# Editing an antibody against a SWIM-type domain-containing protein

The target is a SWIM-type domain-containing protein, and the sequence used here may be just one domain of it.

Target sequence: MHSSVIGKIEKANRYARETDRISMDRLSVTFRGDNDTHRVSLEAETWNCNCHYFQSWQTCAHILALQKVLGGMLPEGAQTSLFPSAPESTTLAEPSRA

The binder is an antibody Fv, made of heavy and light variable domains.

Starting design: VH: EVQLVESGGGLVQPGGSLRLSCAASGFTISDDIMHWVRQAPGKGLEWVASIAPELELASYADSVKGRFTISADTSKNTAYLQMNSLRAEDTAVYYCARLTPEKKKGKKTPIIKMYWGQGTLVTVSS VL: DIQMTQSPSSLSASVGDRVTITCRASQSINNNLAWYQQKPGKAPKLLIYSASSLESGVPSRFSGSRSGTDFTLTISSLQPEDFATYYCQQNSLFLPLTFGQGTKVEIK

Here is the predicted structure of the unmutated complex.
């Protein structure tokens, strides 16, 4: 037997398991690293972090950790890797990037 | 002033093990990506393994996966390649290589440069 | 995987000749290509990065260019010290790192 409060919690529990309902457009977080605290942001599919590693590689442990935590709630273009595998493609054409 | 010095090569029997070291000076390996690349006698260059020490992230060529382990000791500014179950086809000069971003404007894709040590010879022979 | 097809596999030329070595990527790598020089018994030395940028200390007779997935290393006037094997490499973060098979330049 459920009260009306229990029923409302059950819908929230169902939604929480269905993270594909969630689309993250922007975030801004404070990330406590091993040695310092950093600001990490995402706007659309563009990450930013104020750490030195991000300045060099345009990714960092902070961003990778957030990608793991947020998973499918992020846009597909916000899922990045330092060592990506080359796409399987036989096309040699280079499209314009305009 | 930037130097990569490989050591630990030598003659070993098939099935044996060696550990290669790459001592770095003039830069901090935790800021960069380190590679091992090998060259069999009279042959071309073949990538072996990579590590990003800051991310604790490593990757391996299929030919060495499960047999070789790349690691880094940031307190000694040194990368390592542990080579187990060695085979005759592993005979090569092993180069340590540093992959570093060129200073860039506009924060786009980093411009990447690779610098090499002088190599250490590994011979796997009966 | 990104395949790098380098040609020719060897060539002979005289001092003062213009030498051209080509490398084709099996897919787009934008400008992420490096050229190396390797002399016998030595490690590869970076000549060109980002397809056309000359590394510090490398003589200006070396140049690189790109047309689509085709890349070219040019030595405008071959010198005796340019006897070496040359390699192209896709120099992106895609793994595996892949190299051309090399071009041996012999000076007559």

The site on the target combines helical residues (His52, Tyr53, Ser56, Trp57, Ala61 and Leu64), Thr46 on a strand, and loop residues (Glu45, Gln58, Cys60 and Ser81 to Pro84). All structures and outcomes here come from computation, not from experiment.

Numbering is sequential along each chain, not by an antibody scheme. Binder residues are marked heavy or light, and unmarked residues are the target's. Each step makes one edit to the parent, the best design so far, and is compared with it.

## Heavy isoleucine 112 to leucine

Does it matter where this CDR-H3 side chain branches? Here it does: leucine is predicted to bind more tightly. Both residues pack against Trp57, so leucine's shape may simply suit the indole ring better. The pose also moves, at the cost of the heavy Ser50 contact with Phe83, the light Ile2 contact with Ala86, and a backbone hydrogen bond between light Leu95 and Pro84. This design becomes the parent.

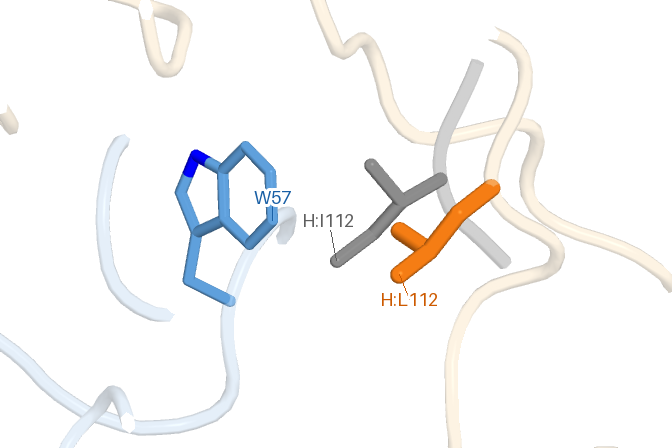
Heavy isoleucine 112 to leucine beside Trp57, with the old side chain in gray, the new one in orange and the target's residues in blue. These views use one predicted model apiece and draw its polar contacts as dashes; the discussion ignores those that don't recur across predictions.

## Heavy aspartate 32 to glycine

What happens when this CDR-H1 side chain is removed? The edit is predicted to be very harmful. Heavy Asp32 only grazes Tyr53 and Trp57, which hardly explains so large an effect. Glycine may loosen the loop, but the variant has no reliable modelled pose, so the cause is uncertain. The aspartate stays.

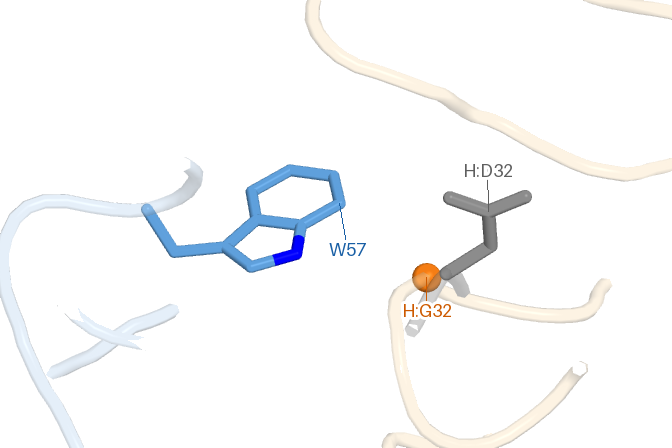
Heavy aspartate 32 to glycine near Trp57, with the variant overlaid on the parent's pose.

## Light leucine 95 to glutamate

How does an acid fare at this CDR-L3 position? It is predicted to destabilize the complex. Leucine rests against Phe83, whereas glutamate finds no lasting contact, and in the altered pose heavy Ile33 leaves Leu82. A carboxylate probably prefers water to an aromatic face. The parent is unchanged.

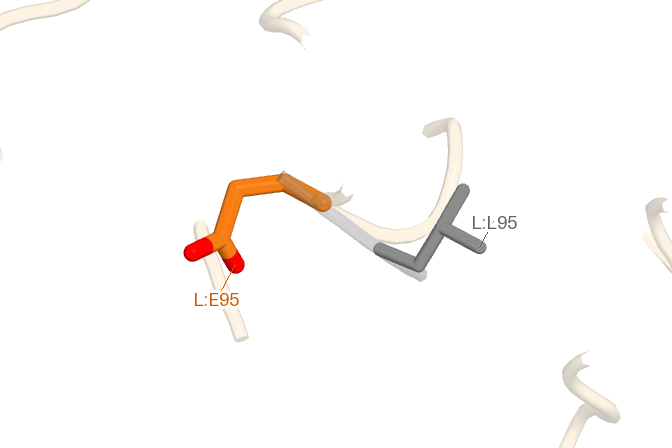
Light leucine 95 to glutamate, with the parent overlaid on the new pose.

## Heavy proline 101 to methionine

What does a longer, flexible side chain do here in CDR-H3? The variant is predicted to bind more weakly. Methionine meets Ser56 and Trp57 just as proline does, and light Ile2 regains Ala86 as the binder moves. These contacts do not explain the loss, though proline's ring may help hold the loop in shape. Proline is retained.

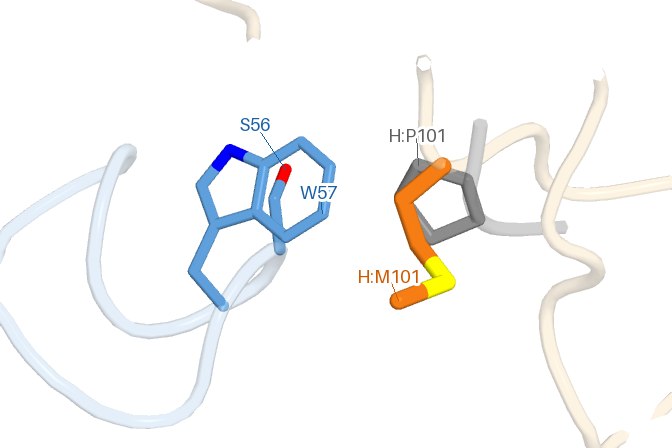
Heavy proline 101 to methionine beside Ser56 and Trp57.

## Heavy leucine 112 to arginine

Can arginine take leucine's place in CDR-H3? The swap is predicted to be harmful. Arginine can stack on aromatic rings, but here it only brushes Ser56, Trp57 and Gln58, where leucine sits firmly on Trp57. The position seems to favor a compact nonpolar group, and leucine stays.

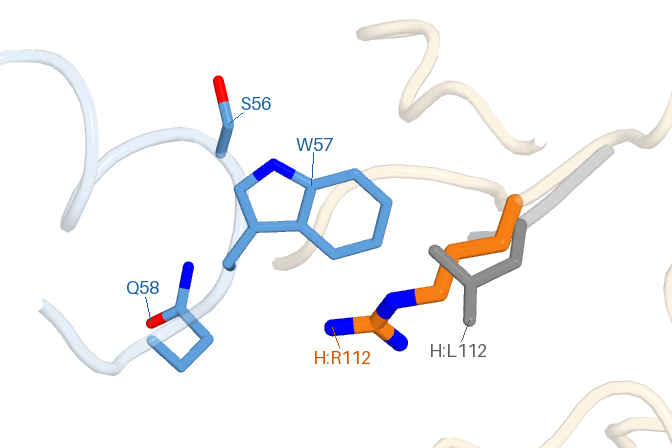
Heavy leucine 112 to arginine near Ser56, Trp57 and Gln58, with the parent overlaid on the new pose.

## Light proline 96 to tyrosine

What does an aromatic ring do at this point in CDR-L3? It is predicted to stabilize the complex. The proline has no consistent target contact, while tyrosine reaches Pro84, and aromatic rings often pack well on prolines.

The interface also rearranges. Heavy Pro110 settles against Trp57 and Gln58, and light Leu93 against Ser81, while heavy Ile33 loses Leu82 and Phe83 and heavy Leu55 loses Leu82. The gain may come from the new pose as much as from the ring itself. Tyrosine is carried forward.

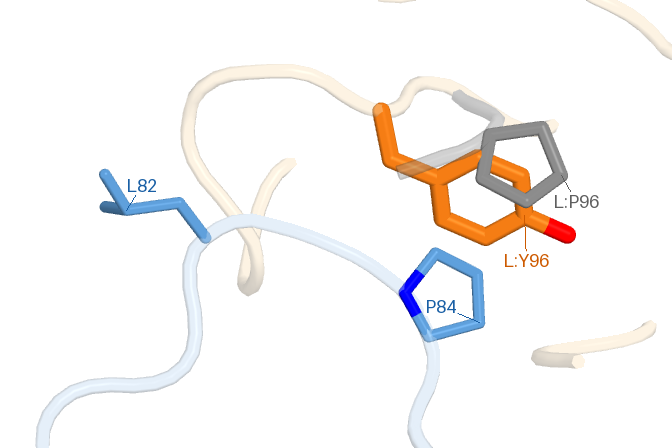
Light proline 96 to tyrosine near Leu82 and Pro84, with the parent overlaid on the new pose.

## Light phenylalanine 94 to proline

And if a large CDR-L3 ring gives way to a small one? The design is predicted to bind more tightly. Phenylalanine lies against Trp57 and Leu82, and proline keeps both while adding Phe83. Its compact, rigid ring plausibly lets these hydrophobic residues gather more closely.

In the new pose, heavy Asp31 hydrogen-bonds to His52, and heavy Ile33 and heavy Leu55 meet Phe83. Heavy Leu99 leaves Trp57, and light Leu93 leaves Ser81 and Phe83. This variant is the new parent.

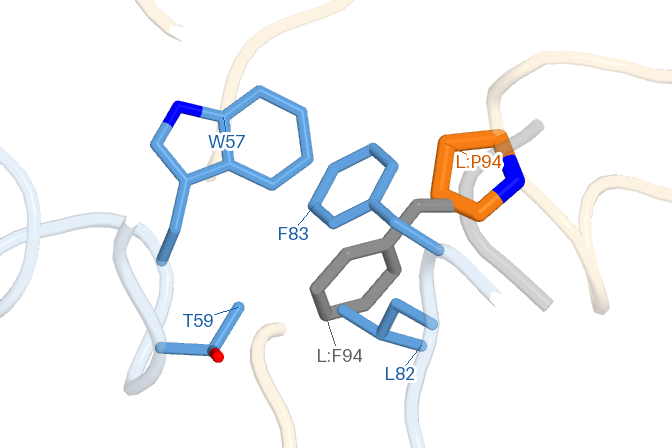
Light phenylalanine 94 to proline among Trp57, Thr59, Leu82 and Phe83.

## Heavy lysine 107 to asparagine

Does this CDR-H3 charge matter? Removing it is predicted to be harmless, with no clear gain. Either side chain only skims Gln58, so little seems to depend on it, even though the pose moves. The parent keeps its lysine.

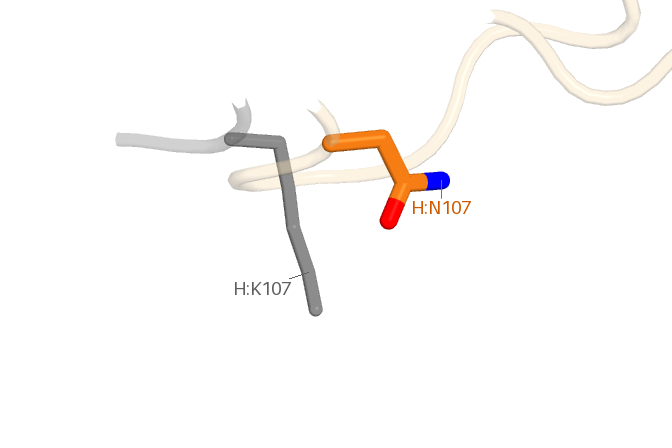
Heavy lysine 107 to asparagine.

## Heavy proline 110 to aspartate

What follows from placing an acid here in CDR-H3? The variant is predicted to bind far more weakly. Proline packs against Trp57 and Leu82, but aspartate holds no stable contact. The binder repositions, bringing heavy Glu56 to the target's Pro95 and heavy Lys108 to Ser56, without making up the loss. Charge is probably a poor match for this nonpolar patch, and the edit is dropped.

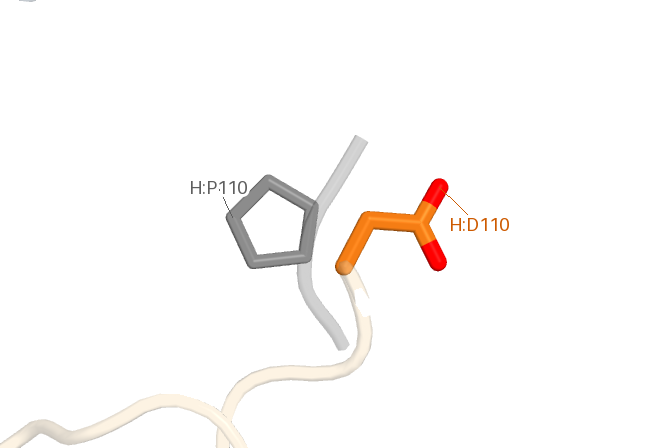
Heavy proline 110 to aspartate, with the parent overlaid on the new pose.

## Heavy proline 110 to threonine

How does an uncharged polar residue do in the same place? It too is predicted to be harmful, though less so. Threonine also fails to hold Trp57 and Leu82, and heavy Leu57 slips off Phe83. Charge alone therefore seems not to account for the aspartate result. Proline remains.

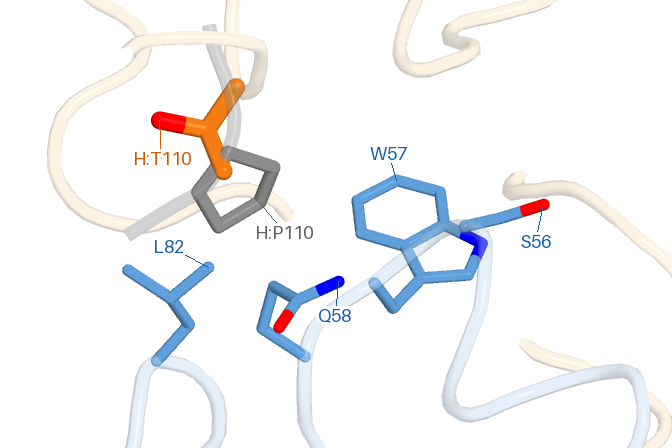
Heavy proline 110 to threonine, shown with Ser56, Trp57, Gln58 and Leu82.

## Heavy isoleucine 33 to valine

What does trimming one carbon from this CDR-H1 residue do? Predicted binding is about the same. Despite a change in pose, valine packs on Trp57 and Phe83 as isoleucine does, suggesting that either branched nonpolar side chain serves. The parent stands.

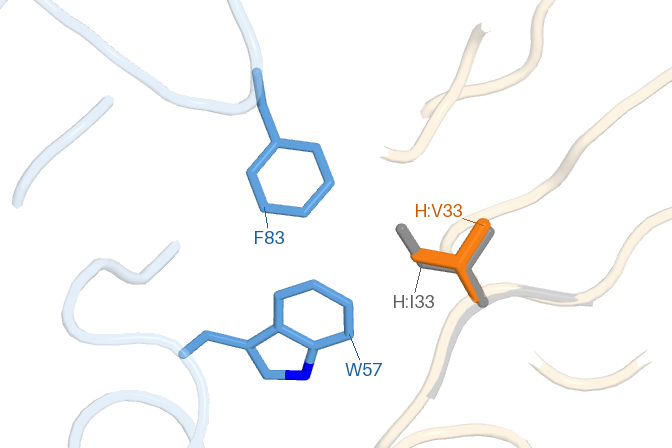
Heavy isoleucine 33 to valine beside Trp57 and Phe83, with the parent overlaid on the new pose.

## Heavy lysine 103 to glutamate

What about reversing a charge in CDR-H3? The edit is predicted to be neutral. The pose moves, but neither residue engages the target consistently, which probably explains the tolerance. The edit is not adopted.

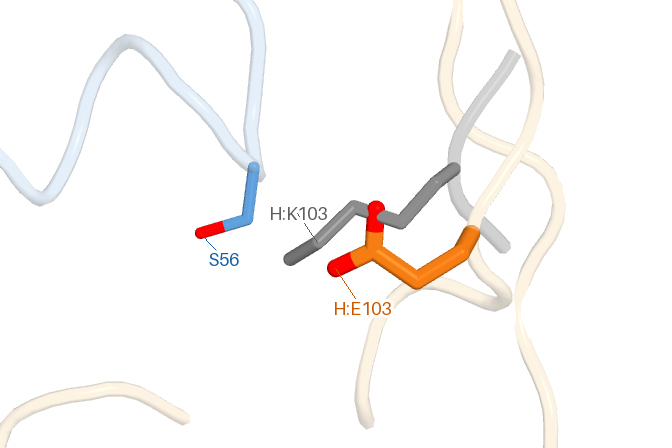
Heavy lysine 103 to glutamate, shown with Ser56.

## Heavy proline 110 to isoleucine

Can another nonpolar residue stand in for this proline? Isoleucine is predicted to destabilize the complex. It keeps Trp57 but trades Leu82 for Gln58, and the shifted pose breaks the hydrogen bond from heavy Asp31 to His52. With acidic, polar and nonpolar replacements all falling short, proline's shape or backbone restraint probably matters. It stays.

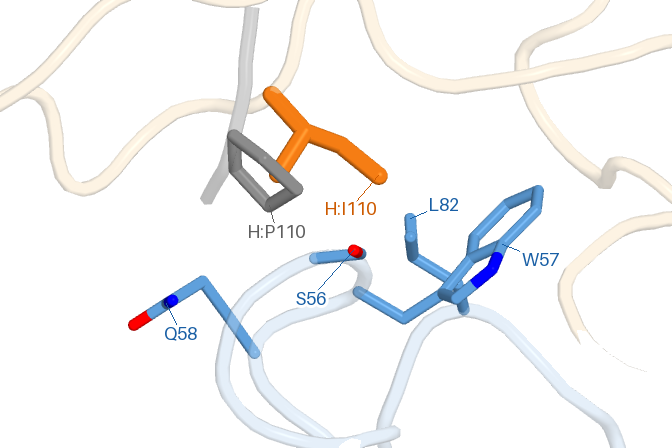
Heavy proline 110 to isoleucine, shown with Ser56, Trp57, Gln58 and Leu82.

## Light proline 94 to glutamine

How does a flexible amide compare with proline in CDR-L3? It is predicted to bind much more weakly. Glutamine keeps Phe83 but gives up Trp57 and Leu82. As the binder moves, heavy Leu57 loses Phe83 and heavy Pro110 loses Leu82. A polar side chain seems unable to hold this hydrophobic cluster together, so proline is kept.

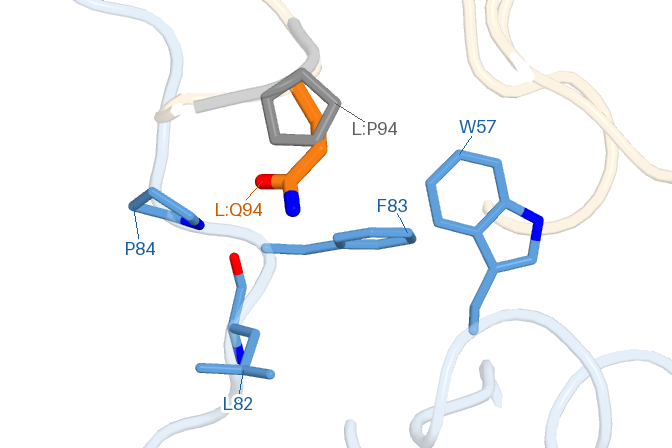
Light proline 94 to glutamine near Trp57, Leu82, Phe83 and Pro84, with the parent overlaid on the new pose.

## Light serine 92 to methionine

What does extra nonpolar bulk do at this CDR-L3 position? It is predicted to make little difference. Methionine, like serine, has only a glancing contact with Leu82. Neighboring light Leu93 gains packing on Leu82, with no clear benefit. Serine remains.

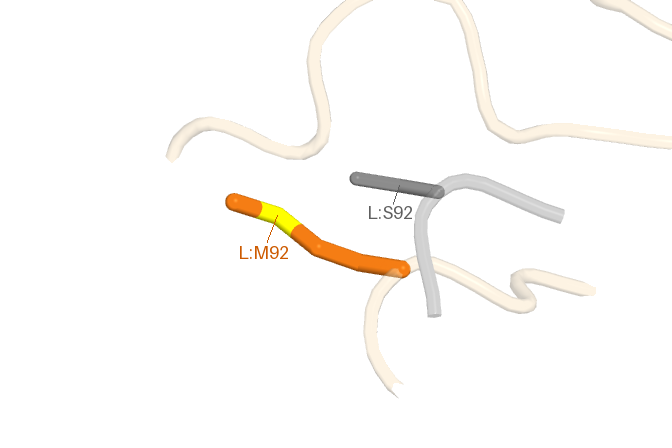
Light serine 92 to methionine.

## Heavy threonine 109 to serine

Does one methyl group matter here in CDR-H3? Losing it is predicted to be harmful. Threonine has no persistent target contact, while serine hydrogen-bonds to the backbone of Pro84. However, the pose changes, separating heavy Leu57 from Phe83 and light Leu93 from Pro84. The lost packing may outweigh the new bond, and threonine stays.

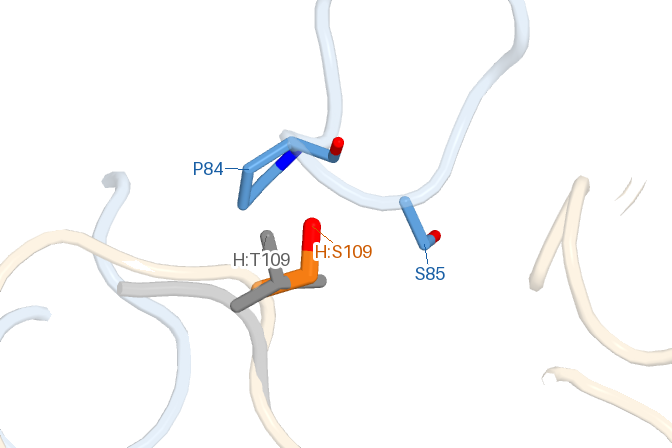
Heavy threonine 109 to serine near Pro84 and Ser85, with the parent overlaid on the new pose.

## Heavy lysine 108 to leucine

What if this CDR-H3 lysine becomes nonpolar? The variant is predicted to bind more weakly. Lysine lies against Thr46, whereas leucine merely grazes Gln58, and heavy Leu57 again comes off Phe83. Lysine's reach, or perhaps its charge near Glu45, may suit this polar edge better. The edit is set aside.

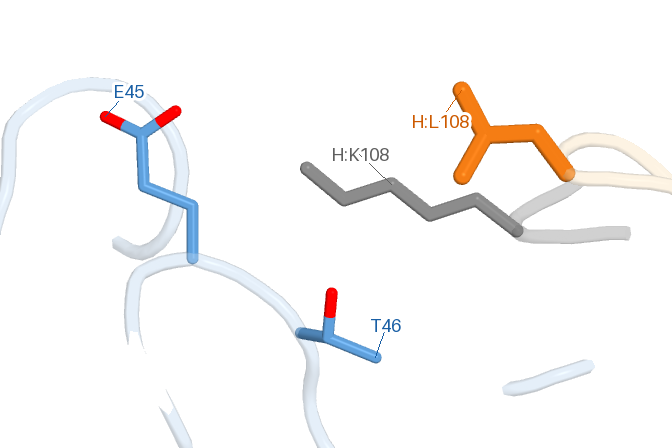
Heavy lysine 108 to leucine, shown with Glu45 and Thr46.

## The resulting design

The best design combines heavy isoleucine 112 to leucine, light proline 96 to tyrosine and light phenylalanine 94 to proline. It is predicted to bind far more tightly than the start, and its interface is modelled with confidence.

Final design: VH: EVQLVESGGGLVQPGGSLRLSCAASGFTISDDIMHWVRQAPGKGLEWVASIAPELELASYADSVKGRFTISADTSKNTAYLQMNSLRAEDTAVYYCARLTPEKKKGKKTPILKMYWGQGTLVTVSS VL: DIQMTQSPSSLSASVGDRVTITCRASQSINNNLAWYQQKPGKAPKLLIYSASSLESGVPSRFSGSRSGTDFTLTISSLQPEDFATYYCQQNSLPLYLTFGQGTKVEIK

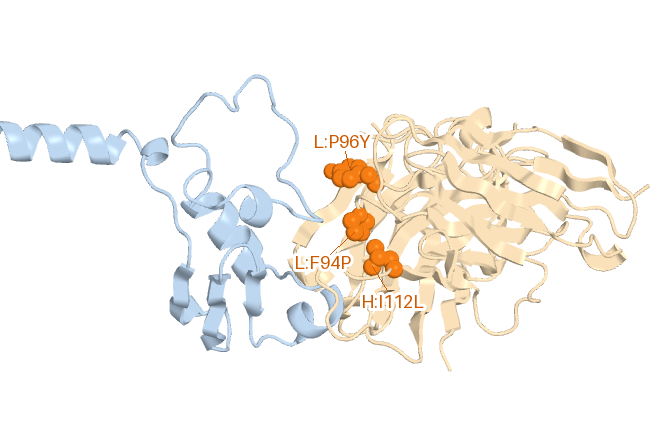
The whole final complex, with the target in pale blue, the binder in pale orange and the side chains that differ from the start as orange spheres.

## What this target wants from a binder

The predictions favor compact nonpolar side chains around Trp57, Leu82 and Phe83. Prolines do best among the residues tried at heavy 101, heavy 110 and light 94, as does leucine at heavy 112 and light 95. Heavy 33 accepts isoleucine or valine. Tyrosine is favored over proline at light 96, perhaps through the pose, since its Pro84 contact is not evident in the final complex.

Heavy Leu55 covers Tyr53, Cys60, Ala61, Leu64 and Phe83, with heavy Glu54 on Tyr53, heavy Leu57 on Phe83 and light Leu93 on Pro84. Heavy Asp31 hydrogen-bonds to His52 and, through a backbone bond, to Trp57. These positions carry contacts, but alternatives are untested.

The predictions argue against charged or polar replacements in the hydrophobic cluster, and for keeping heavy Asp32, heavy Lys108 and heavy Thr109. Heavy 103, heavy 107 and light 92 tolerate the edits tried. Above all, they favor preserving the fit of the whole interface, since a new contact can come at the expense of packing elsewhere.